# Side-chain replacements in an antibody against MobA

The starting design was an antibody Fv directed at molybdopterin-guanine dinucleotide biosynthesis protein MobA from Enteractinococcus. Residues are numbered sequentially along each chain shown, not by an antibody convention.

Target, possibly a single domain: MTHPLPEWATQLLTSLEIDPVHVDVNALRRIADGIEYDPKTDELLVGFIAGYAAGMAQGSGMAGFDKAHAASVNFMAKNLVTE

Starting design: VH: DVQLQESGPSLVKPSQTLSLTCSVTGDTGGNDMWSWIRKFPGNRLEYMGYVTYLGDTNYNPSLKSRISITRDTSKNQYYLDLNSVTTEDTATYYCANFFLVYWGQGTLVTVSA VL: DIVLTQSPATLSVTPGNSVSLSCRASQSISKHFHWYQQKSHESPRLLIKAASERVSGIPSRFSGSGSGTDFTLSINSVETEDFGMYFCQQAETLLDTFGGGTKLEIK

Co-folded model of the target and the binder:
């Protein structure tokens, strides 16, 4: 469910000295769609929280970004669906 | 504490579908993301794929379209179907969590005429 | 796809002696790398996570080192309960891969 990033995003990551990653945009949208606060803000916060969680797990040695991202998205989906 | 238990037939004939169930008990801690792994005779391990809470899957390309992993979250059960098996699919099959910390005890499946 | 090459395939040792097991990755995986032990008739058991972090309950005679492509599991003063299979595993990508294993056996 991860997809290659568009070229602008890959170039930005490279400029930040971050190796390219894959992002499950569809899953992030499904999570954000379940939140009824403000659609554009919901998408931004879901994306930020998922990225932050995946980055922390990657830095700790748990997994590479793509694997950590899949796990973070899964946890968020489960917690937001059950509420 | 999470406990996993594989179940299903121990003998499958060639060309049939191998079907296994992973039953999960205990505190899942919100980590409803489960993997299937197999160990061939000769001790080679192969990661087969995983299923997410939302039902999305990712499979080892070596298994192509022969593999299907599904789930029933209400029963905490996770299912492996491997179609069109051959003797080369003889292995001990394990279910495990996504990060491979918790493993079931494994079940030996023999594919034989 | 990331290939993990373990060596040696078999390691014979007298209890009390120390050994090192090697695992090499075909490309850098940073420290997203784990070691497992599997004894006869048991499931794999996670020993070392993140290349060097011993899992709770694992004896201190086990240690891991390495980053990038070269990883080592060291067992100081091997005990009879340590004999069995040892596998390395990468967690860099979505689909994990394993090394071919090292069999640790009594000399």
């Amino acid at each position: 469910m991860t997809h290659p990033l568009p070229e602008w995003a890959t170039q930005l990551l490279t400029s930040l000295e971050i190796d390219p990653v894959h992002v499950d945009v569809n899953a992030l949208r499904r999570i954000a769609d379940g939140i009824e606060y403000d659609p554009k803000t919901d998408e931004l916060l879901v994306g930020f929280i998922a990225g932050y969680a995946a980055g922390m797990a990657q830095g700790s040695g748990m997994a590479g970004f793509d694997k950590a991202h899949a796990a973070s998205v899964n946890f968020m989906a489960k917690n937001l669906v059950t509420e | 504490d999470v406990q996993l238990q594989e179940s299903g037939p121990s003998l499958v004939k060639p060309s049939q579908t191998l079907s296994l169930t992973c039953s999960v008990t205990g505190d899942t801690g919100g980590n409803d993301m489960w993997s299937w792994i197999r160990k061939f005779p000769g001790n080679r391990l192969e990661y087969m794929g995983y299923v997410t809470y939302l039902g999305d899957t990712n499979y080892n390309p070596s298994l192509k379209s022969r593999i299907s992993i599904t789930r029933d979250t209400s029963k905490n059960q996770y299912y492996l179907d491997l179609n069109s098996v051959t003797t080369e699919d003889t292995a001990t099959y394990y279910c495990a969590n996504f990060f491979l910390v918790y493993w079931g005890q494994g079940t030996l499946v023999t594919v034989s005429a | 796809d990331i290939v993990l090459t373990q060596s040696p395939a078999t390691l014979s040792v007298t209890p009390g002696n120390s050994v090192s097991l090697s695992c090499r990755a075909s490309q850098s995986i940073s420290k997203h790398f784990h070691w497992y032990q599997q004894k006869s008739h048991e499931s794999p058991r996670l020993l070392i996570k993140a290349a060097s972090e011993r899992v709770s309950g694992i004896p201190s005679r086990f240690s891991g080192s390495g980053s990038g492509t070269d990883f080592t599991l060291s067992i100081n003063s091997v005990e009879t309960e340590d004999f069995g299979m040892y596998f390395c595993q990468q967690a860099e990508t979505l689909l994990d891969t394993f090394g071919g294993g090292t069999k640790l056996e009594i000399k």

The heavy chain lay along the target helix bearing Lys67, Ala70, Ala71, Asn74 and Lys78, and also reached target Arg30. The light chain covered the adjoining target loop, Gly61 to Gly64, while light-chain Asp96 formed a salt bridge with target Lys67. All structures and binding outcomes here were predicted by computation, and none was measured.

1. Heavy-chain glycine 30, which grazed target Phe75 and Lys78 from CDR-H1, was changed to alanine. Predicted binding was unchanged. The added methyl rested on Phe75, probably too small a gain to matter, and heavy-chain Asp32 lost its backbone hydrogen bond to target Asn74.

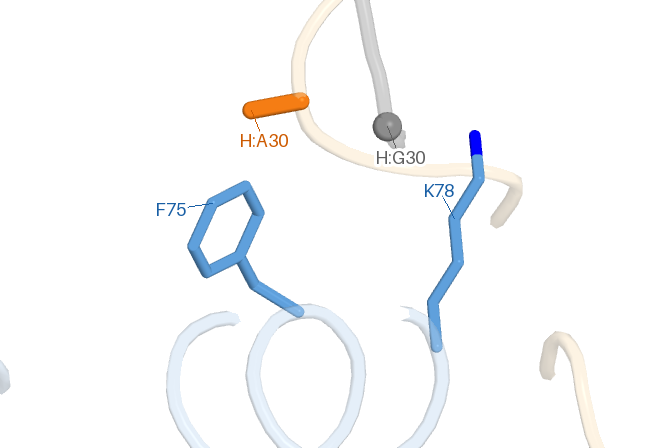
Heavy-chain glycine 30 to alanine near target Phe75 and Lys78, with the old side chain gray, the new one orange and target residues blue. Only one of the repeated predictions is pictured each time, with dashes for its possible hydrogen bonds; the text goes by what most predictions agree on, which may be fewer bonds.

2. Heavy-chain phenylalanine 99 in CDR-H3 lay against target Met62, Lys67 and Ala71. Its replacement by tryptophan was computed to be neutral. The larger ring also reached target Ala63, but neighboring heavy-chain Phe98 lost touch with target Ala70, perhaps cancelling the gain.

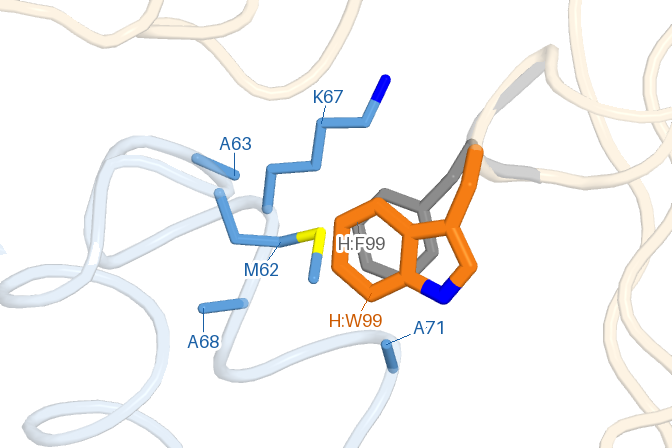
Heavy-chain phenylalanine 99 to tryptophan, with target Met62, Ala63, Lys67 and Ala71.

3. The next replacement was heavy-chain threonine 52 to glutamine, at a CDR-H2 position that only brushed target Asn74. The design scored about level with the best design so far. Glutamine skimmed target Ala70 and Asn74, and its amide apparently found no hydrogen-bonding partner there.

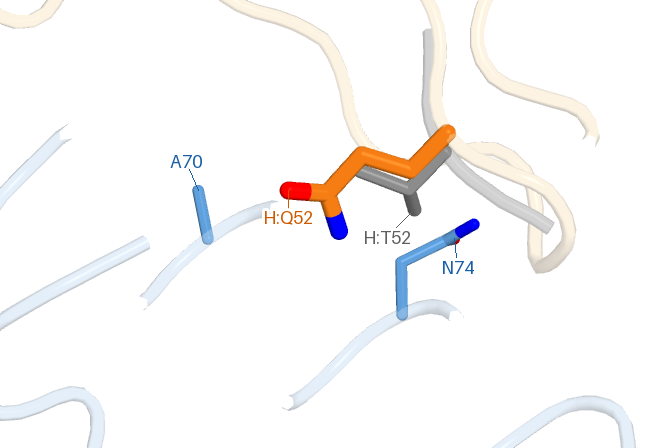
Heavy-chain threonine 52 to glutamine, with target Ala70 and Asn74.

4. Heavy-chain tyrosine 53, which leaned on target Lys78 and made a backbone hydrogen bond to target Asn74, became phenylalanine. Predicted binding held steady. Both interactions survived, suggesting that the tyrosine hydroxyl contributed little.

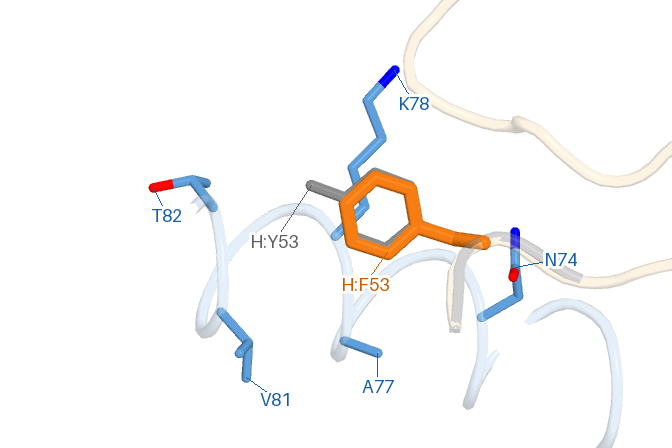
Heavy-chain tyrosine 53 to phenylalanine, with target Asn74, Ala77 and Lys78.

5. Light-chain alanine 50 in CDR-L2 sat against target Gly61 and was changed to leucine. The replacement was computed to be unfavorable and was discarded. Leucine lay on target Met62 instead, while light-chain His32 lost its contact with Gly61 and its hydrogen bond to the backbone of target Gln58. The extra bulk probably disturbed the close fit around the loop, despite added packing on Met62.

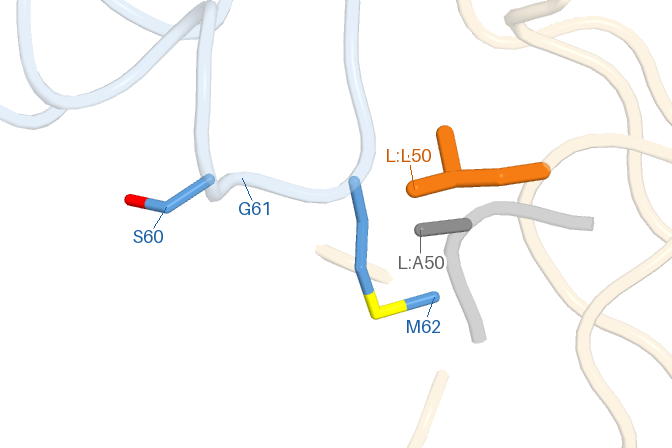
Light-chain alanine 50 to leucine, with target Ser60, Gly61 and Met62.

6. Heavy-chain tyrosine 53, in contact with target Asn74 and Lys78, was next changed to tryptophan. Predicted binding was again unchanged. Tryptophan kept the backbone hydrogen bond and the packing on Lys78. Any of these aromatic rings seemed able to cover the lysine's hydrocarbon stem.

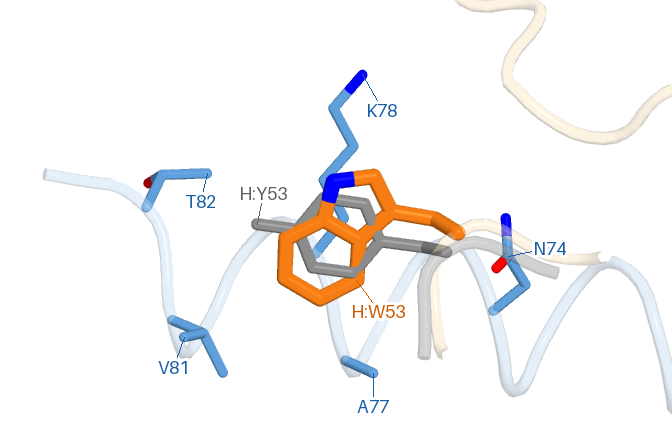
Heavy-chain tyrosine 53 to tryptophan, with target Asn74, Ala77 and Lys78.

7. Heavy-chain phenylalanine 98 covered target Lys67, Ala70 and Ala71, with a backbone hydrogen bond to the lysine. Changing it to isoleucine made no clear difference to the score. Isoleucine held Lys67 but reached neither alanine. New contacts, from heavy-chain Phe99 to target Ala63 and from light-chain His34 to target Met62, may have compensated.

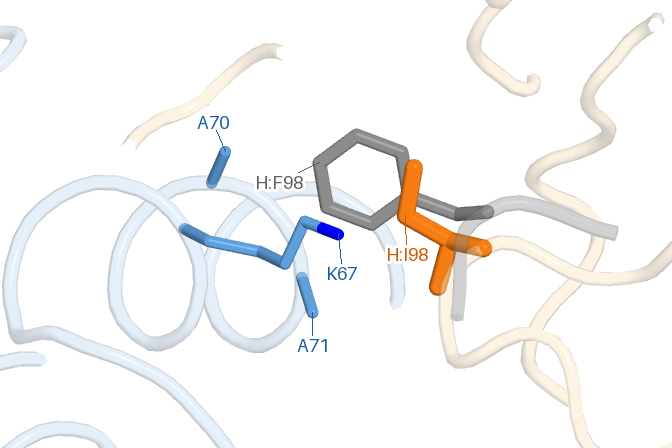
Heavy-chain phenylalanine 98 to isoleucine, with target Lys67, Ala70 and Ala71.

8. Heavy-chain leucine 54 in CDR-H2, which rested on target Arg30 and Ala77, was replaced by threonine. The computed effect was neutral. The shorter side chain made only glancing contact with target Asn74 and Ala77, so leucine's packing had probably been worth little.

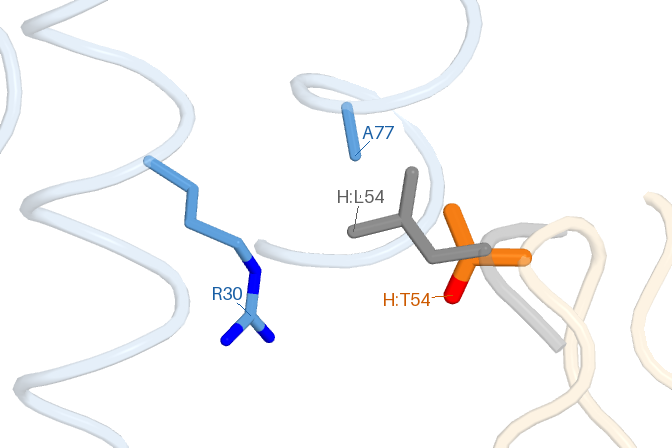
Heavy-chain leucine 54 to threonine, with target Arg30 and Ala77.

9. Heavy-chain leucine 54 to serine removed more of the side chain that had met target Arg30 and Ala77. Predicted binding remained about the same. Serine merely grazed target Asn74, further evidence that the leucine was dispensable.

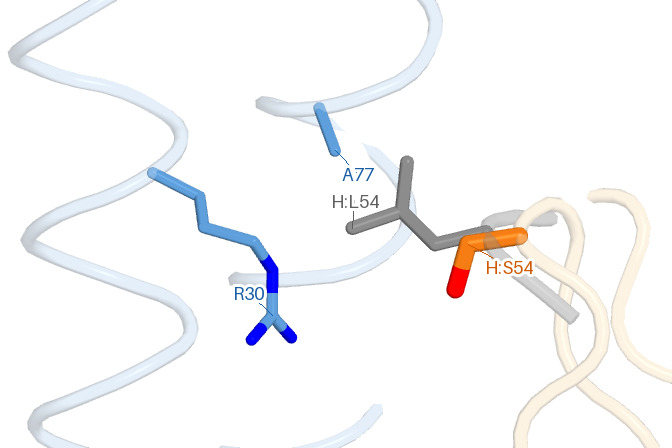
Heavy-chain leucine 54 to serine, with target Arg30 and Ala77.

10. Light-chain lysine 31 in CDR-L1 lay against target Gly61 and was changed to leucine. The design was neither superior nor inferior by the score. Leucine made only faint contact with Gly61. Lysine had formed no salt bridge to the target, which may explain why its charge was not missed.

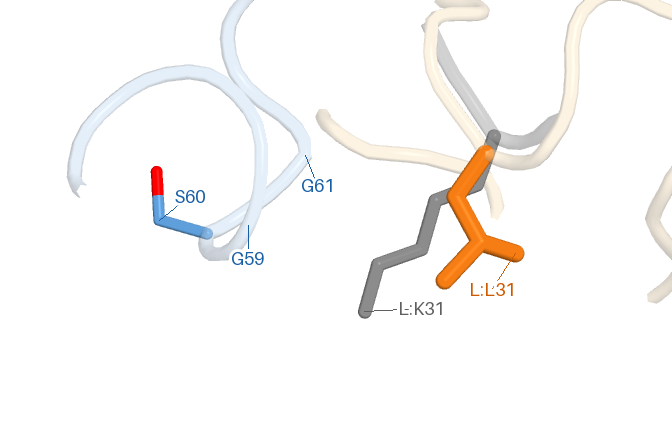
Light-chain lysine 31 to leucine, with target Gly59, Ser60 and Gly61.

11. Heavy-chain methionine 33, which spanned target Ala70 and Asn74, became isoleucine. Predicted binding was unchanged. The shorter, branched residue kept only Asn74, suggesting that this position did not need to reach Ala70.

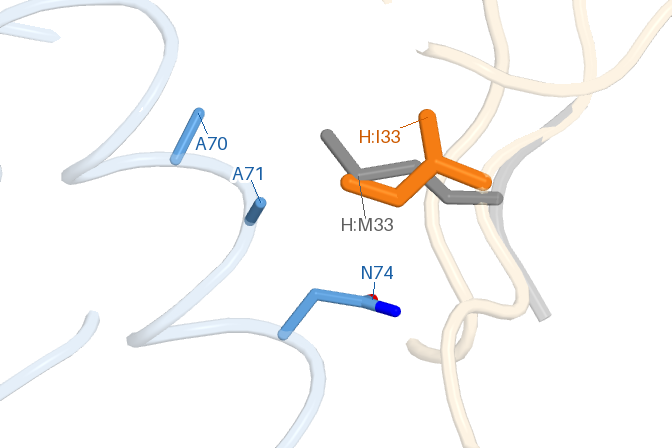
Heavy-chain methionine 33 to isoleucine, with target Ala70, Ala71 and Asn74.

12. Light-chain alanine 91 in CDR-L3 fitted against target Ala63 and Lys67 and shared a backbone hydrogen bond with target Gly64. It was changed to glutamate. Predicted binding was reduced, and the starting design remained the best design so far. Glutamate kept these contacts and added a salt bridge to Lys67, so the contacts alone did not explain the decline. Possibly it was costly to bury a carboxylate near a lysine already paired with light-chain Asp96.

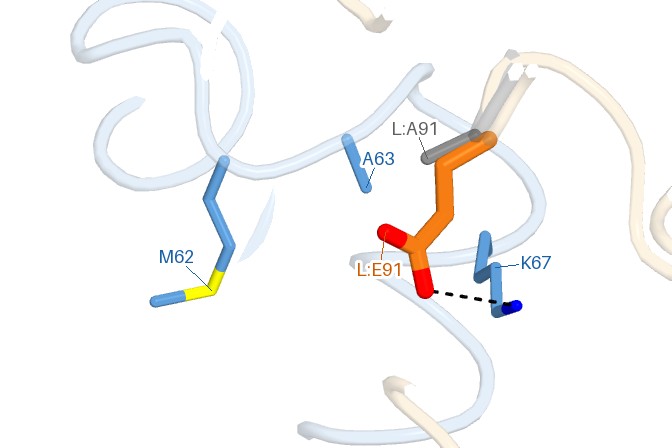
Light-chain alanine 91 to glutamate, with target Met62, Ala63 and Lys67.

13. Light-chain histidine 32 lay over target Gly61, Ala63 and Gly64 and hydrogen-bonded to the backbone of target Gln58 and Ala63. Replacement by serine was computed to be neutral. Serine bonded to the backbone of Gly61, Ala63 and Gly64, apparently making up in polar contacts what it lost in packing.

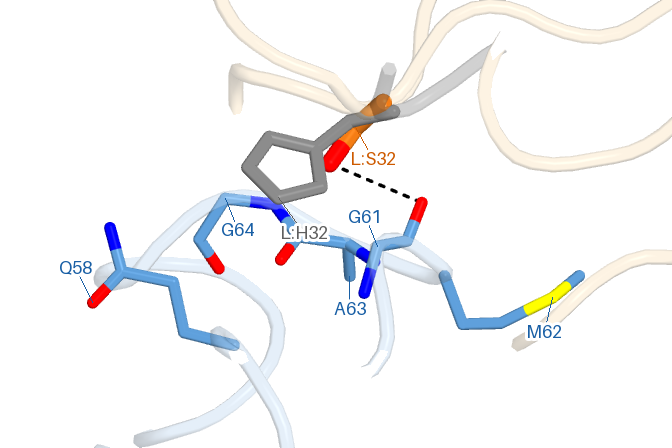
Light-chain histidine 32 to serine, with target Gln58, Gly61, Ala63 and Gly64.

14. Heavy-chain leucine 54, beside target Arg30 and Ala77, was changed to phenylalanine. Predicted binding was improved, and this became the best design so far. The ring lay on target Ala77 and Lys78. In CDR-H1, heavy-chain Gly30 and Asn31 gained hydrogen bonds, the first to Lys78 and the second to target Asn74 and Phe75. Heavy-chain Asp32 lost its bond to Asn74, as it had in most earlier designs. Since threonine and serine had been neutral, the gain probably came from the broad aromatic surface and the accompanying adjustment of CDR-H1.

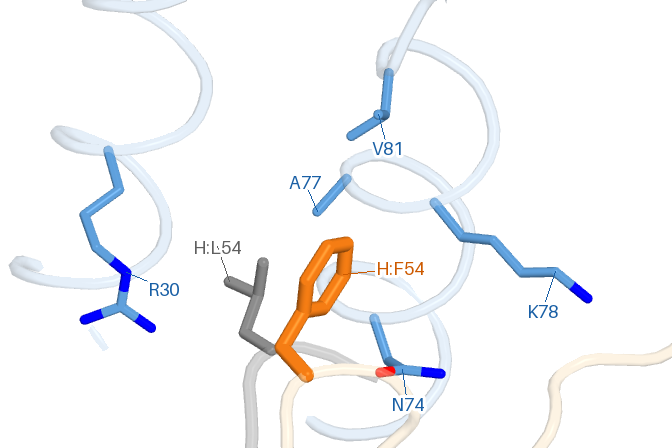
Heavy-chain leucine 54 to phenylalanine, with target Arg30, Asn74, Ala77 and Lys78.

15. With heavy-chain Phe54 retained, heavy-chain aspartate 32 was changed to glycine, removing its salt bridge to target Lys78. The replacement was computed to be favorable and was carried forward. Glycine scarcely met Lys78, but heavy-chain Asp27 took over the salt bridge and added a backbone hydrogen bond. Heavy-chain Asn31 exchanged its hydrogen bonds for packing on target Asn74. Glycine's flexibility probably let CDR-H1 settle differently around the lysine.

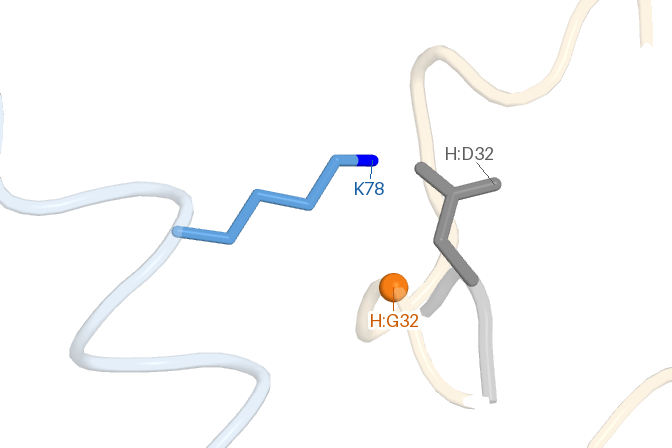
Heavy-chain aspartate 32 to glycine, with target Lys78.

16. In the design carrying both replacements, light-chain glutamate 92, which just reached target Gly64 from CDR-L3, was changed to leucine. The result was inferior by the score and was not kept. Leucine only brushed target Gly64 and Lys67, while light-chain His32 moved its hydrogen bond from the backbone of target Gln58 to that of Gly61. These small shifts gave no clear explanation, although a hydrophobic side chain with little to cover may have been poorly placed.

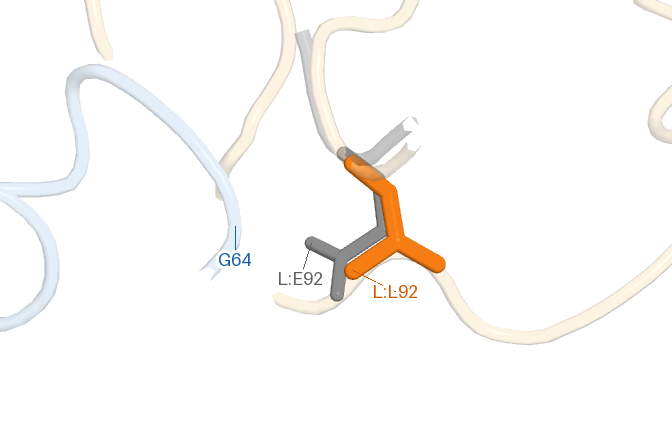
Light-chain glutamate 92 to leucine, with target Gly64.

The best design overall carried heavy-chain leucine 54 to phenylalanine and heavy-chain aspartate 32 to glycine. It was superior to the start by the score, and its interface was predicted with confidence.

Final design: VH: DVQLQESGPSLVKPSQTLSLTCSVTGDTGGNGMWSWIRKFPGNRLEYMGYVTYFGDTNYNPSLKSRISITRDTSKNQYYLDLNSVTTEDTATYYCANFFLVYWGQGTLVTVSA VL: DIVLTQSPATLSVTPGNSVSLSCRASQSISKHFHWYQQKSHESPRLLIKAASERVSGIPSRFSGSGSGTDFTLSINSVETEDFGMYFCQQAETLLDTFGGGTKLEIK

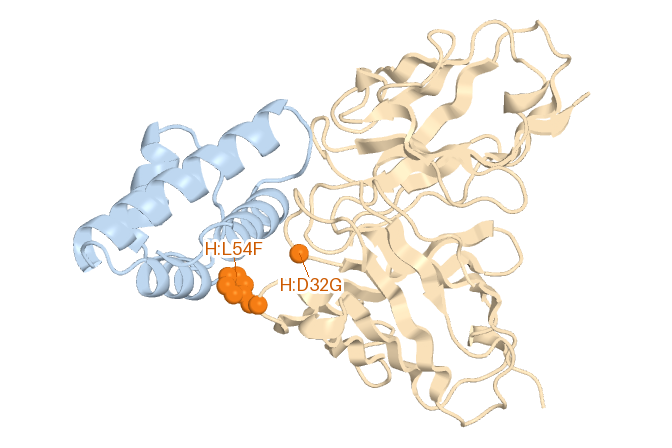
The final complex, with the target pale blue, the binder pale orange and side chains that differ from the start as orange spheres.

Against this target, the predictions favored an aromatic ring at heavy-chain 54, which in the final model touched target Ala27, Arg30, Ile31, Asn74 and Ala77, while heavy-chain Asp56 paired with Arg30. With that ring present, they favored glycine at heavy-chain 32, leaving heavy-chain Asp27 to pair with target Lys78. Aromatic residues at heavy-chain 53 and 99 and hydrophobic residues at heavy-chain 33 and 98 covered the target helix, with some latitude in size.

At the target loop, the predictions accepted a hydrogen-bonding side chain, histidine or serine, at light-chain 32, and light-chain Asp96 remained the partner of target Lys67. They favored keeping the small alanines at light-chain 50 and 91 and the glutamate at light-chain 92. The replacements to avoid were added bulk against target Gly61, another acid close to Lys67, and leucine at the lightly contacted edge beside target Gly64.